# Side-chain substitutions in a nanobody against the UPF0434 protein CMQ85_03870

A surface rich in methionine, leucine and valine poses a particular chemical problem: its side chains offer few directional interactions, so a binder must match their shape while accommodating the backbone groups and charges around them. The UPF0434 protein CMQ85_03870, from a Gammaproteobacteria bacterium, presents such a site, here approached with a 122-residue nanobody. All structures are computer models, and all binding effects are predicted from them rather than measured.

Target sequence: MNKNLLNMLVCPVTKSKLYYNKVSNELISLPARLAFKIKDDIPVMLESEARQIDHDEYEKFKELFLK

Starting nanobody: QVQLQESGGGSVQAGGSLKLSCAASGRTDGLAVMGWFRQAPGQDREFVATINWVGSTDYADSVKGRFTISRDNAKNTGYLQMNSLKPEDTAVYYCAALVLDSRRGYRVSLYWGQGTQVTVSS

Folding the sequences together gives this model.
Amino acid sequence: MNKNLLNMLVCPVTKSKLYYNKVSNELISLPARLAFKIKDDIPVMLESEARQIDHDEYEKFKELFLK
Amino acid sequence: QVQLQESGGGSVQAGGSLKLSCAASGRTDGLAVMGWFRQAPGQDREFVATINWVGSTDYADSVKGRFTISRDNAKNTGYLQMNSLKPEDTAVYYCAALVLDSRRGYRVSLYWGQGTQVTVSS
Repeated sequence: MNKNLLNMLVCPVTKSKLYYNKVSNELISLPARLAFKIKDDIPVMLESEARQIDHDEYEKFKELFLK
Repeated sequence: QVQLQESGGGSVQAGGSLKLSCAASGRTDGLAVMGWFRQAPGQDREFVATINWVGSTDYADSVKGRFTISRDNAKNTGYLQMNSLKPEDTAVYYCAALVLDSRRGYRVSLYWGQGTQVTVSS
């Protein structure tokens, strides 16, 4: 899927910027503390399907994406 | 299914302006991102501009300050205002869209238009 288009997707909960995590193949919403899965190269942008990010993982993502 | 139709292409002298439109039809309830790409003969398709649901934009460096992307969410239509056109802007311009389809569990789908020719002569 085209990177220039994917980078413009926003969190459906907070409308904030999303960050791509290559290790887990997920789109990360830091304000919502949610990870949206990418299934077969297709993002799934539904809150109820999103994985909750615990505090330790959240702090690691902040260090990784917000420097 | 979503269909994208570009319009507004044509021929113009260098320094001129054109405004492209991209009308989306079909199941358009989730038109999250719209974008413009272009392809000159013998080259790969090139990113031009994107705009998301909340109005944030991004542009290729080659068009910054000259092109403006916008969208009308009520009409499901995107626009590309092209000013200060140069011969190197000559290409077929393609509209693209990412659509979140609530009937498919909010899976994101990518759609392309058929393209509209822009020709800029010196």

Numbering is sequential along each chain and follows no antibody scheme. In the starting model, nanobody residues V33, F37, F47, T50, N52 and L98 gather around the target's N-terminal region, including helical N4, L5, L6 and M8. CDR3 also makes backbone hydrogen bonds to a target loop at P43 and M45. Every substitution is made in the nanobody, on the running best, which is initially the starting design.

## G105V

G105, in CDR3, only grazes target V44 and L46. The G105V mutant should bind the target less avidly than the running best. No reliable pose emerges, and the variant is set aside. A β-branched side chain may fit poorly at this point in the loop.

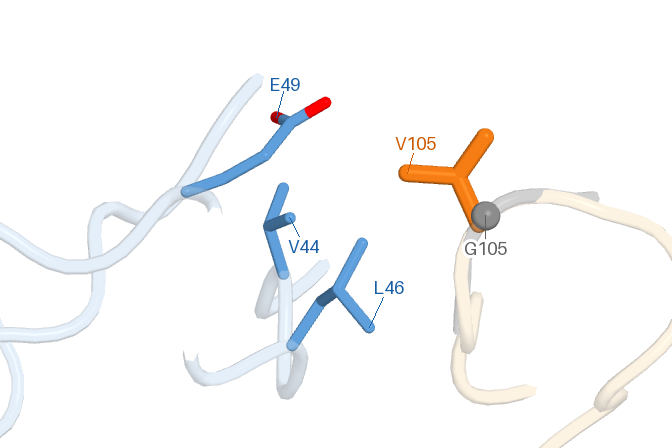
G105V beside target V44, L46 and E49, with the old side chain gray, the new one orange and target residues blue. In every panel, a dashed line is a polar contact in that particular model; the discussion ignores those that don't recur across predictions.

## L110E

L110, late in CDR3, makes marginal contact with target L5. Scoring L110E suggests better binding, and the substitution is carried forward. The glutamate packs against target M1 and L5 and hydrogen-bonds to the backbone of N2. Nanobody F37 gains contact with target N4, while L98 loses target L6. The benefit probably comes from a carboxylate accepting a backbone hydrogen bond, which leucine's side chain cannot do.

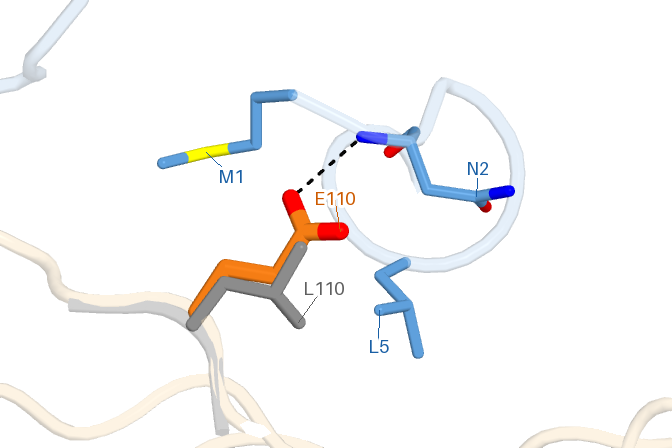
L110E with target M1, N2 and L5.

## Y106H

Y106, in CDR3, packs against target M45 and L46 and shares a backbone hydrogen bond with M45. If we introduce Y106H, we expect tighter binding, so it joins L110E in the running best. Histidine keeps the same contacts, which therefore leave the gain unexplained.

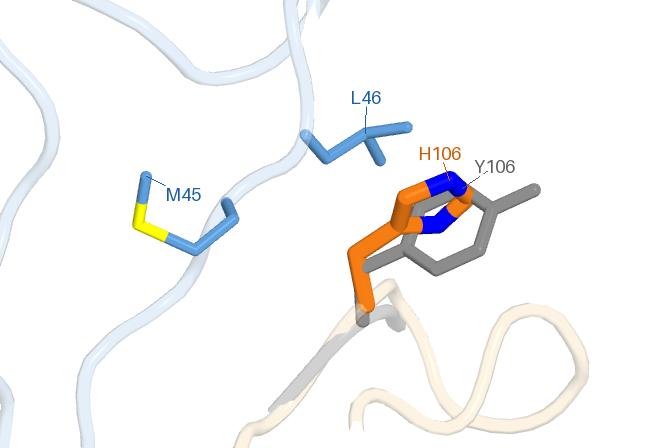
Y106H with target M45 and L46.

## V108F

V108, in CDR3, rests on target P43 and pairs with it through a backbone hydrogen bond. V108F, compared with the running best, is predicted to reduce affinity sharply. Phenylalanine retains both interactions and reaches target L9 and M45. Nanobody L98 regains target L6, but L100 loses target M45. The ring probably crowds its neighbours, and valine stays.

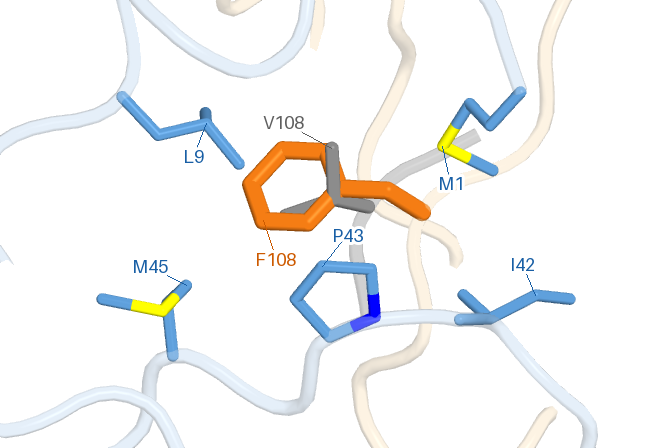
V108F among target M1, L9, I42, P43 and M45.

## T50F

T50, in CDR2, packs against target M8. Upon T50F substitution, the modelled complex forms far less readily. The ring spreads across target N4, L5 and M8, while contacts disappear between nanobody V33 and target L5 and between nanobody F37 and target N4. Its bulk seems to push the helix away from existing partners, and threonine is kept.

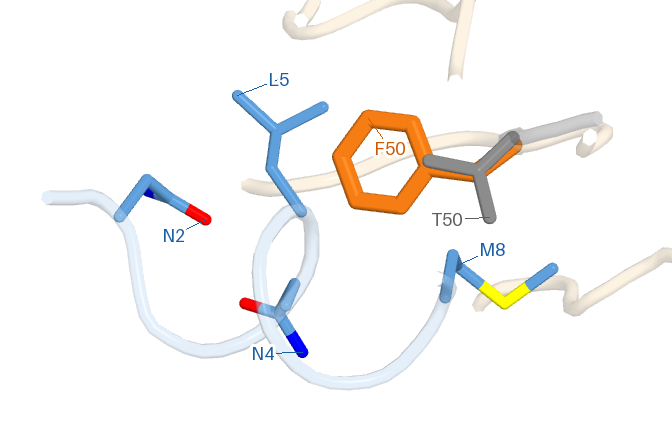
T50F with target N2, N4, L5 and M8.

## T57Y

T57, in CDR2, brushes target M8. The T57Y mutant should bind about as well as the running best. Tyrosine makes equally slight contact, suggesting that the added ring lies largely outside the interface. It is not adopted.

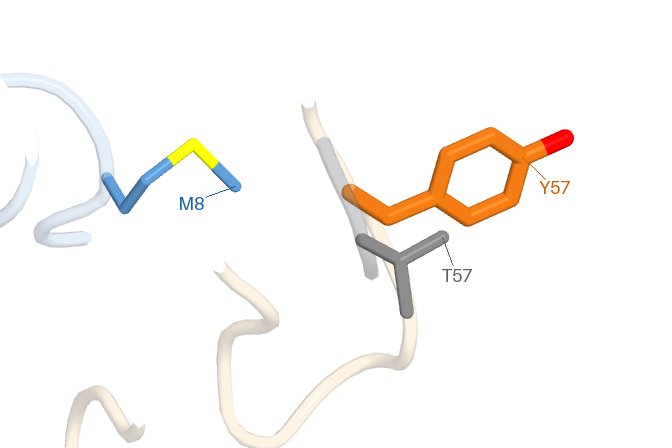
T57Y near target M8.

## V33T/N52S

V33, in CDR1, packs against target L5, M8 and L9. N52, in CDR2, lies against target M8 and hydrogen-bonds to its backbone. Scoring V33T/N52S suggests much poorer binding, with no dependable pose, and both original residues stay. Threonine puts a hydroxyl into a nonpolar cluster, and serine may be too short for the hydrogen bond. Either could be responsible.

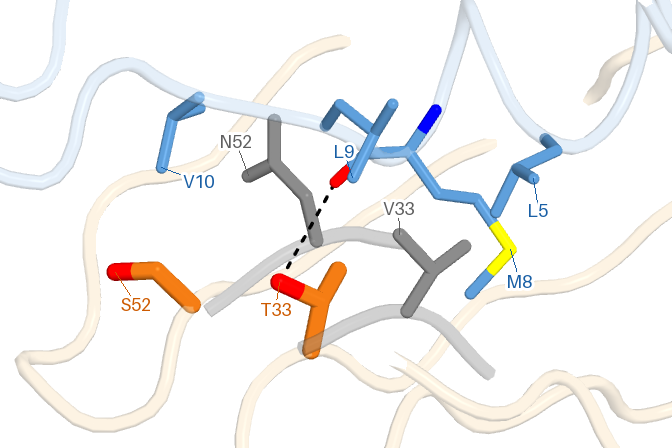
V33T/N52S with target L5, M8, L9 and V10.

## G35Q

G35, at the end of CDR1, is barely in contact with target L5. If we introduce G35Q, we expect much looser binding. The model yields no trustworthy arrangement of the complex, and glycine is retained. Its lack of a side chain may leave room that the target helix needs.

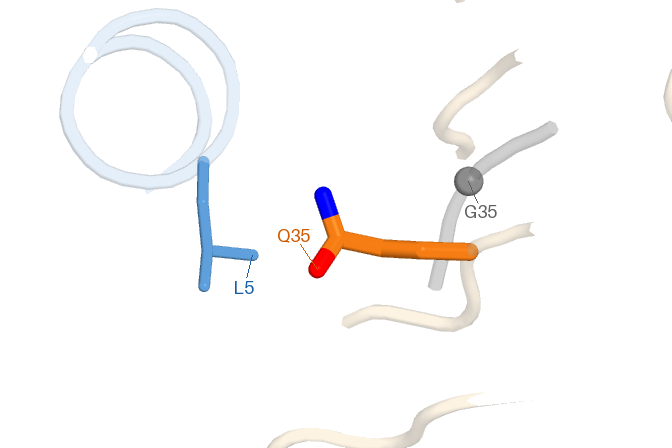
G35Q beside target L5.

## W53L/G105R

W53, in CDR2, has no consistent target contact, and G105 lies lightly against target V44 and L46. W53L/G105R, compared with the running best, is predicted to enhance affinity, and both substitutions are carried forward. L53 only skims target K15. R105 packs against target E49 and forms a salt bridge with it, although it also approaches the like charge of target K39. Nanobody V108 gains target M1.

The salt bridge is a plausible contributor, since an unbranched arginine can reach a partner that valine could not. Neither substitution is tested alone, however, so the credit belongs to the pair.

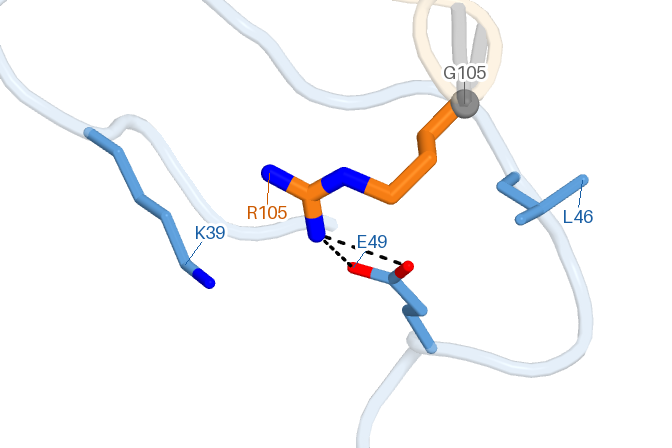
G105R with target K39, L46 and E49.

## V54G

V54, in CDR2, packs against target K15. Upon V54G substitution, the complex is predicted to form much less readily, and its pose becomes uncertain. Glycine removes a nonpolar surface for the lysine's methylene chain and may also loosen the loop. Valine remains.

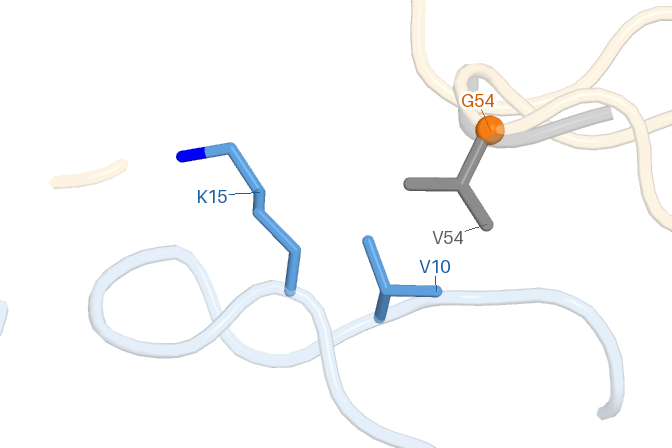
V54G laid onto the earlier design's pose, with target V10 and K15.

## H106F/R107M

H106 packs against target M45 and L46 and bonds to the M45 backbone, while its CDR3 neighbour R107 rests on target I42. The H106F/R107M mutant should bind much as the running best does. Both new residues reproduce these contacts, and nanobody R105 adds packing on target V44 and L46. Ring shape at 106 and chain length at 107 may matter more than polarity, though opposing effects could cancel. The pair is not retained.

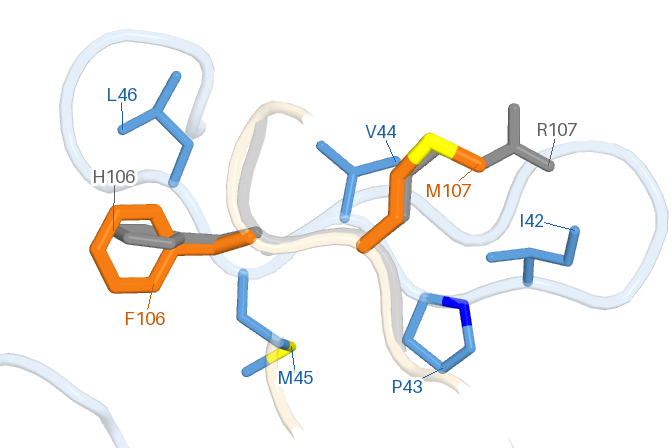
H106F/R107M along target I42, P43, V44, M45 and L46.

## S56G

S56, in CDR2, sits at the fringe of target M8. Scoring S56G suggests essentially unchanged binding. Glycine keeps the same faint contact, so the hydroxyl appears to contribute little. The running best is unchanged.

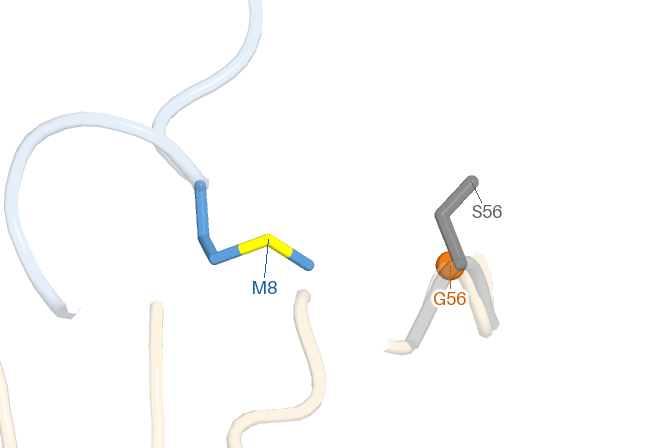
S56G near target M8.

## H106D

H106 covers target M45 and L46 alongside its backbone bond to M45. If we introduce H106D, we expect far looser binding. The backbone bond and L46 contact survive, but packing on M45 is lost. Nanobody R105 also stops packing on target E49 and moves away from K39. A short, charged side chain probably covers this nonpolar patch less well than any of the rings tried, and histidine stays.

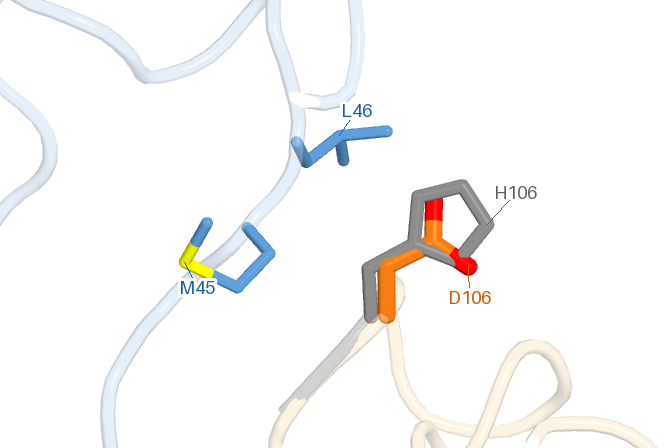
H106D with target M45 and L46.

## E110F

E110 packs against target M1 and L5 and hydrogen-bonds to the N2 backbone. E110F, compared with the running best, is predicted to reduce affinity greatly and is discarded. Phenylalanine touches the same residues but cannot make that bond. Nanobody F37, T50 and A96 also lose contact with target N4, M8 and L5, respectively. Together with L110E, this suggests that a polar anchor serves better here than hydrophobic bulk.

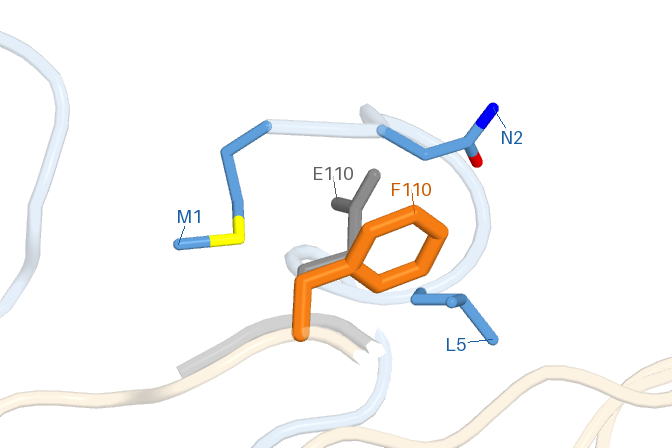
E110F with target M1, N2 and L5.

## G35I/L98V

G35 lies just within reach of target L5, while L98, in CDR3, packs against target M1, L5, L6 and L9. Upon G35I/L98V substitution, the complex is expected to form far less readily. No convincing pose is found, and neither change is kept. Crowding at 35 would agree with G35Q, but the shorter side chain at 98 may also contribute.

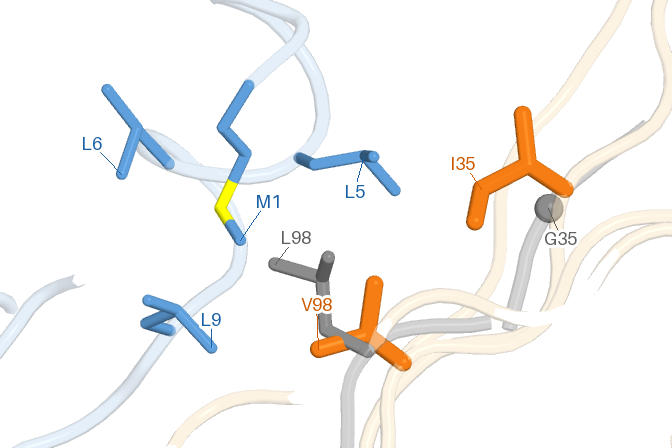
G35I/L98V with target M1, L5, L6 and L9.

## V108M

V108 now contacts target M1 as well as P43, with its backbone bond to P43 intact. The V108M mutant should bind far less avidly than the running best. Methionine keeps these interactions and extends to target L9 and M45, but nanobody R105 loses its packing on target E49 and its proximity to K39. As with phenylalanine, a larger side chain appears to disturb the rest of CDR3, so valine is retained.

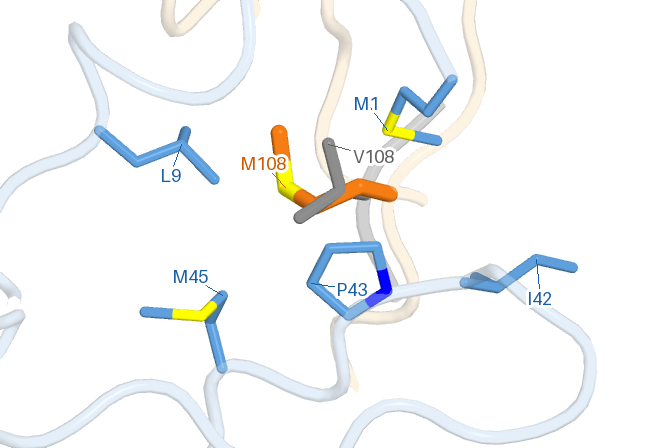
V108M among target M1, L9, I42, P43 and M45.

## L98K

L98 sits against the nonpolar cluster of target M1, L5, L6 and L9. If we introduce L98K, we expect binding to hold roughly steady, although scoring might seem likely to penalize a charge here. Lysine keeps only L5. Nanobody V54, V108 and E110 gain packing on target V10, M45 and N2, respectively, while A96, L100 and R105 lose it on target L5, M45 and E49. These shifts may offset one another, but the contacts do not clearly explain the tolerance. Leucine is kept.

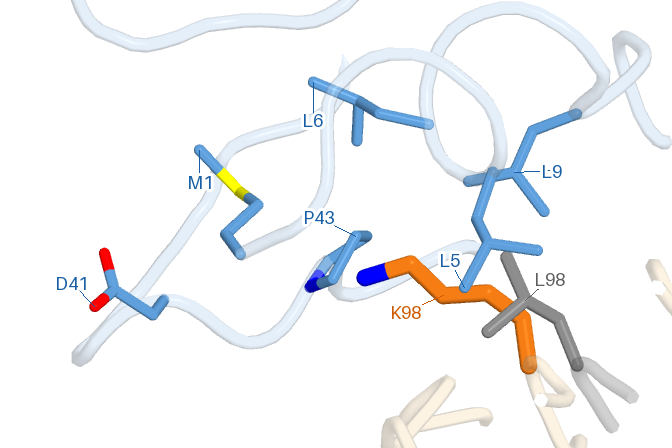
L98K with target M1, L5, L6, L9, D41 and P43.

## L53R

L53 makes only glancing contact with target K15. L53R, compared with the running best, is predicted to reduce affinity markedly, leaving no well-defined pose, and it is not adopted. Repulsion from the lysine is a reasonable explanation, since the tryptophan and leucine accommodated here are both uncharged.

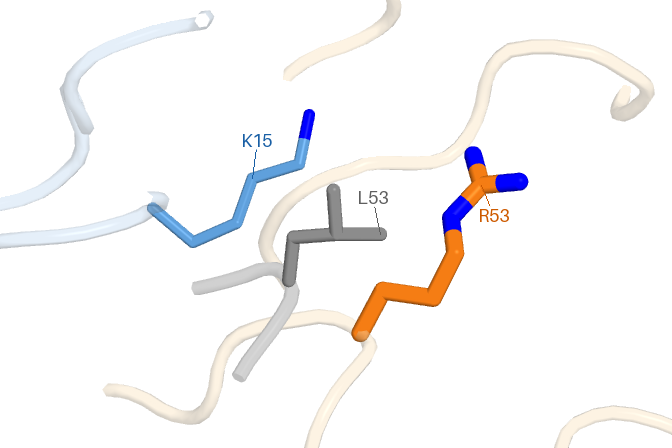
L53R near target K15.

## T50D

T50 at this stage packs against both target L5 and M8. Upon T50D substitution, the complex is predicted to form far less readily, and no pose can be assigned with confidence. Aspartate is close to threonine in size, so the likely cost is burying a charge against nonpolar side chains. Threonine stays.

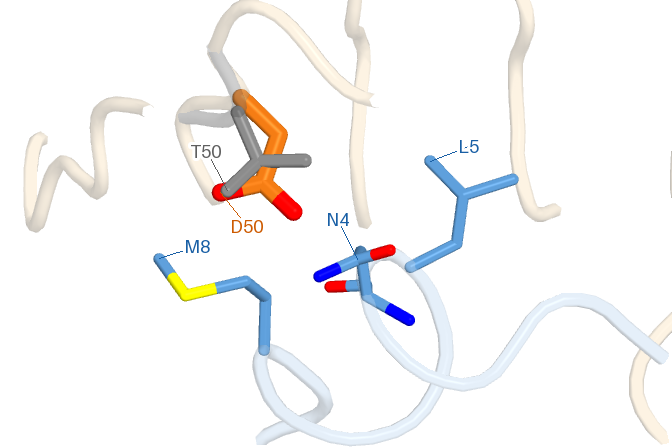
T50D laid onto the earlier design's pose, with target N4, L5 and M8.

## The resulting design

The best design overall is W53L/G105R/Y106H/L110E. It has a confidently modelled interface and is predicted to bind far better than the starting nanobody.

Final sequence: QVQLQESGGGSVQAGGSLKLSCAASGRTDGLAVMGWFRQAPGQDREFVATINLVGSTDYADSVKGRFTISRDNAKNTGYLQMNSLKPEDTAVYYCAALVLDSRRRHRVSEYWGQGTQVTVSS

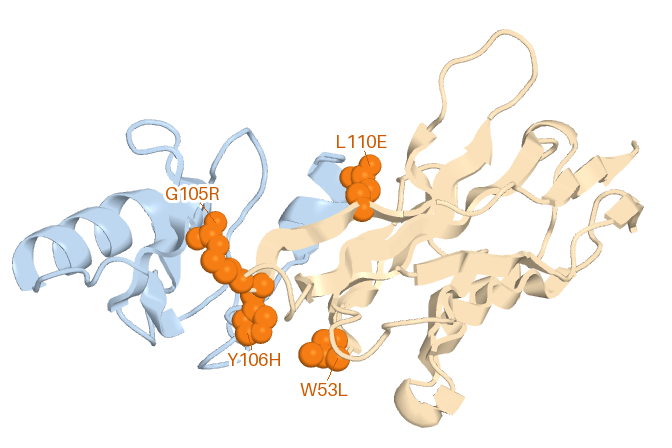
The final complex, with the target pale blue, the nanobody pale orange and side chains that differ from the start as orange spheres.

## What this target asks of a binder

Around the target's N-terminal helix, the predictions favor close packing by modest, mostly uncharged side chains. Nanobody V33, T50, A96 and L98 meet target L5, M8 or L9, framework F37 and F47 lie against N4, and N52 bonds to the M8 backbone. Glycine is preferred at 35, and position 50 accepts neither phenylalanine nor aspartate. Position 98 is more forgiving, since it tolerates lysine. At 110, the models favor glutamate, which can hydrogen-bond to the backbone of target N2.

Along the target loop, the favored CDR3 combines backbone hydrogen bonds to P43 and M45 with a compact valine at 108 and a ring at 106, where histidine outperforms tyrosine. Arginine at 105 reaches target E49, although its predicted benefit is seen only together with W53L. Near target K15, the models prefer valine at 54 and an uncharged residue at 53, while positions 56 and 57 are indifferent to the changes tried.

The predictions argue against added bulk at 35, 50, 108 and 110, aspartate at 50 or 106, arginine at 53, glycine at 54, valine at 105 and the V33T/N52S pair. A side chain that touches more of this target often does so at the expense of its neighbours.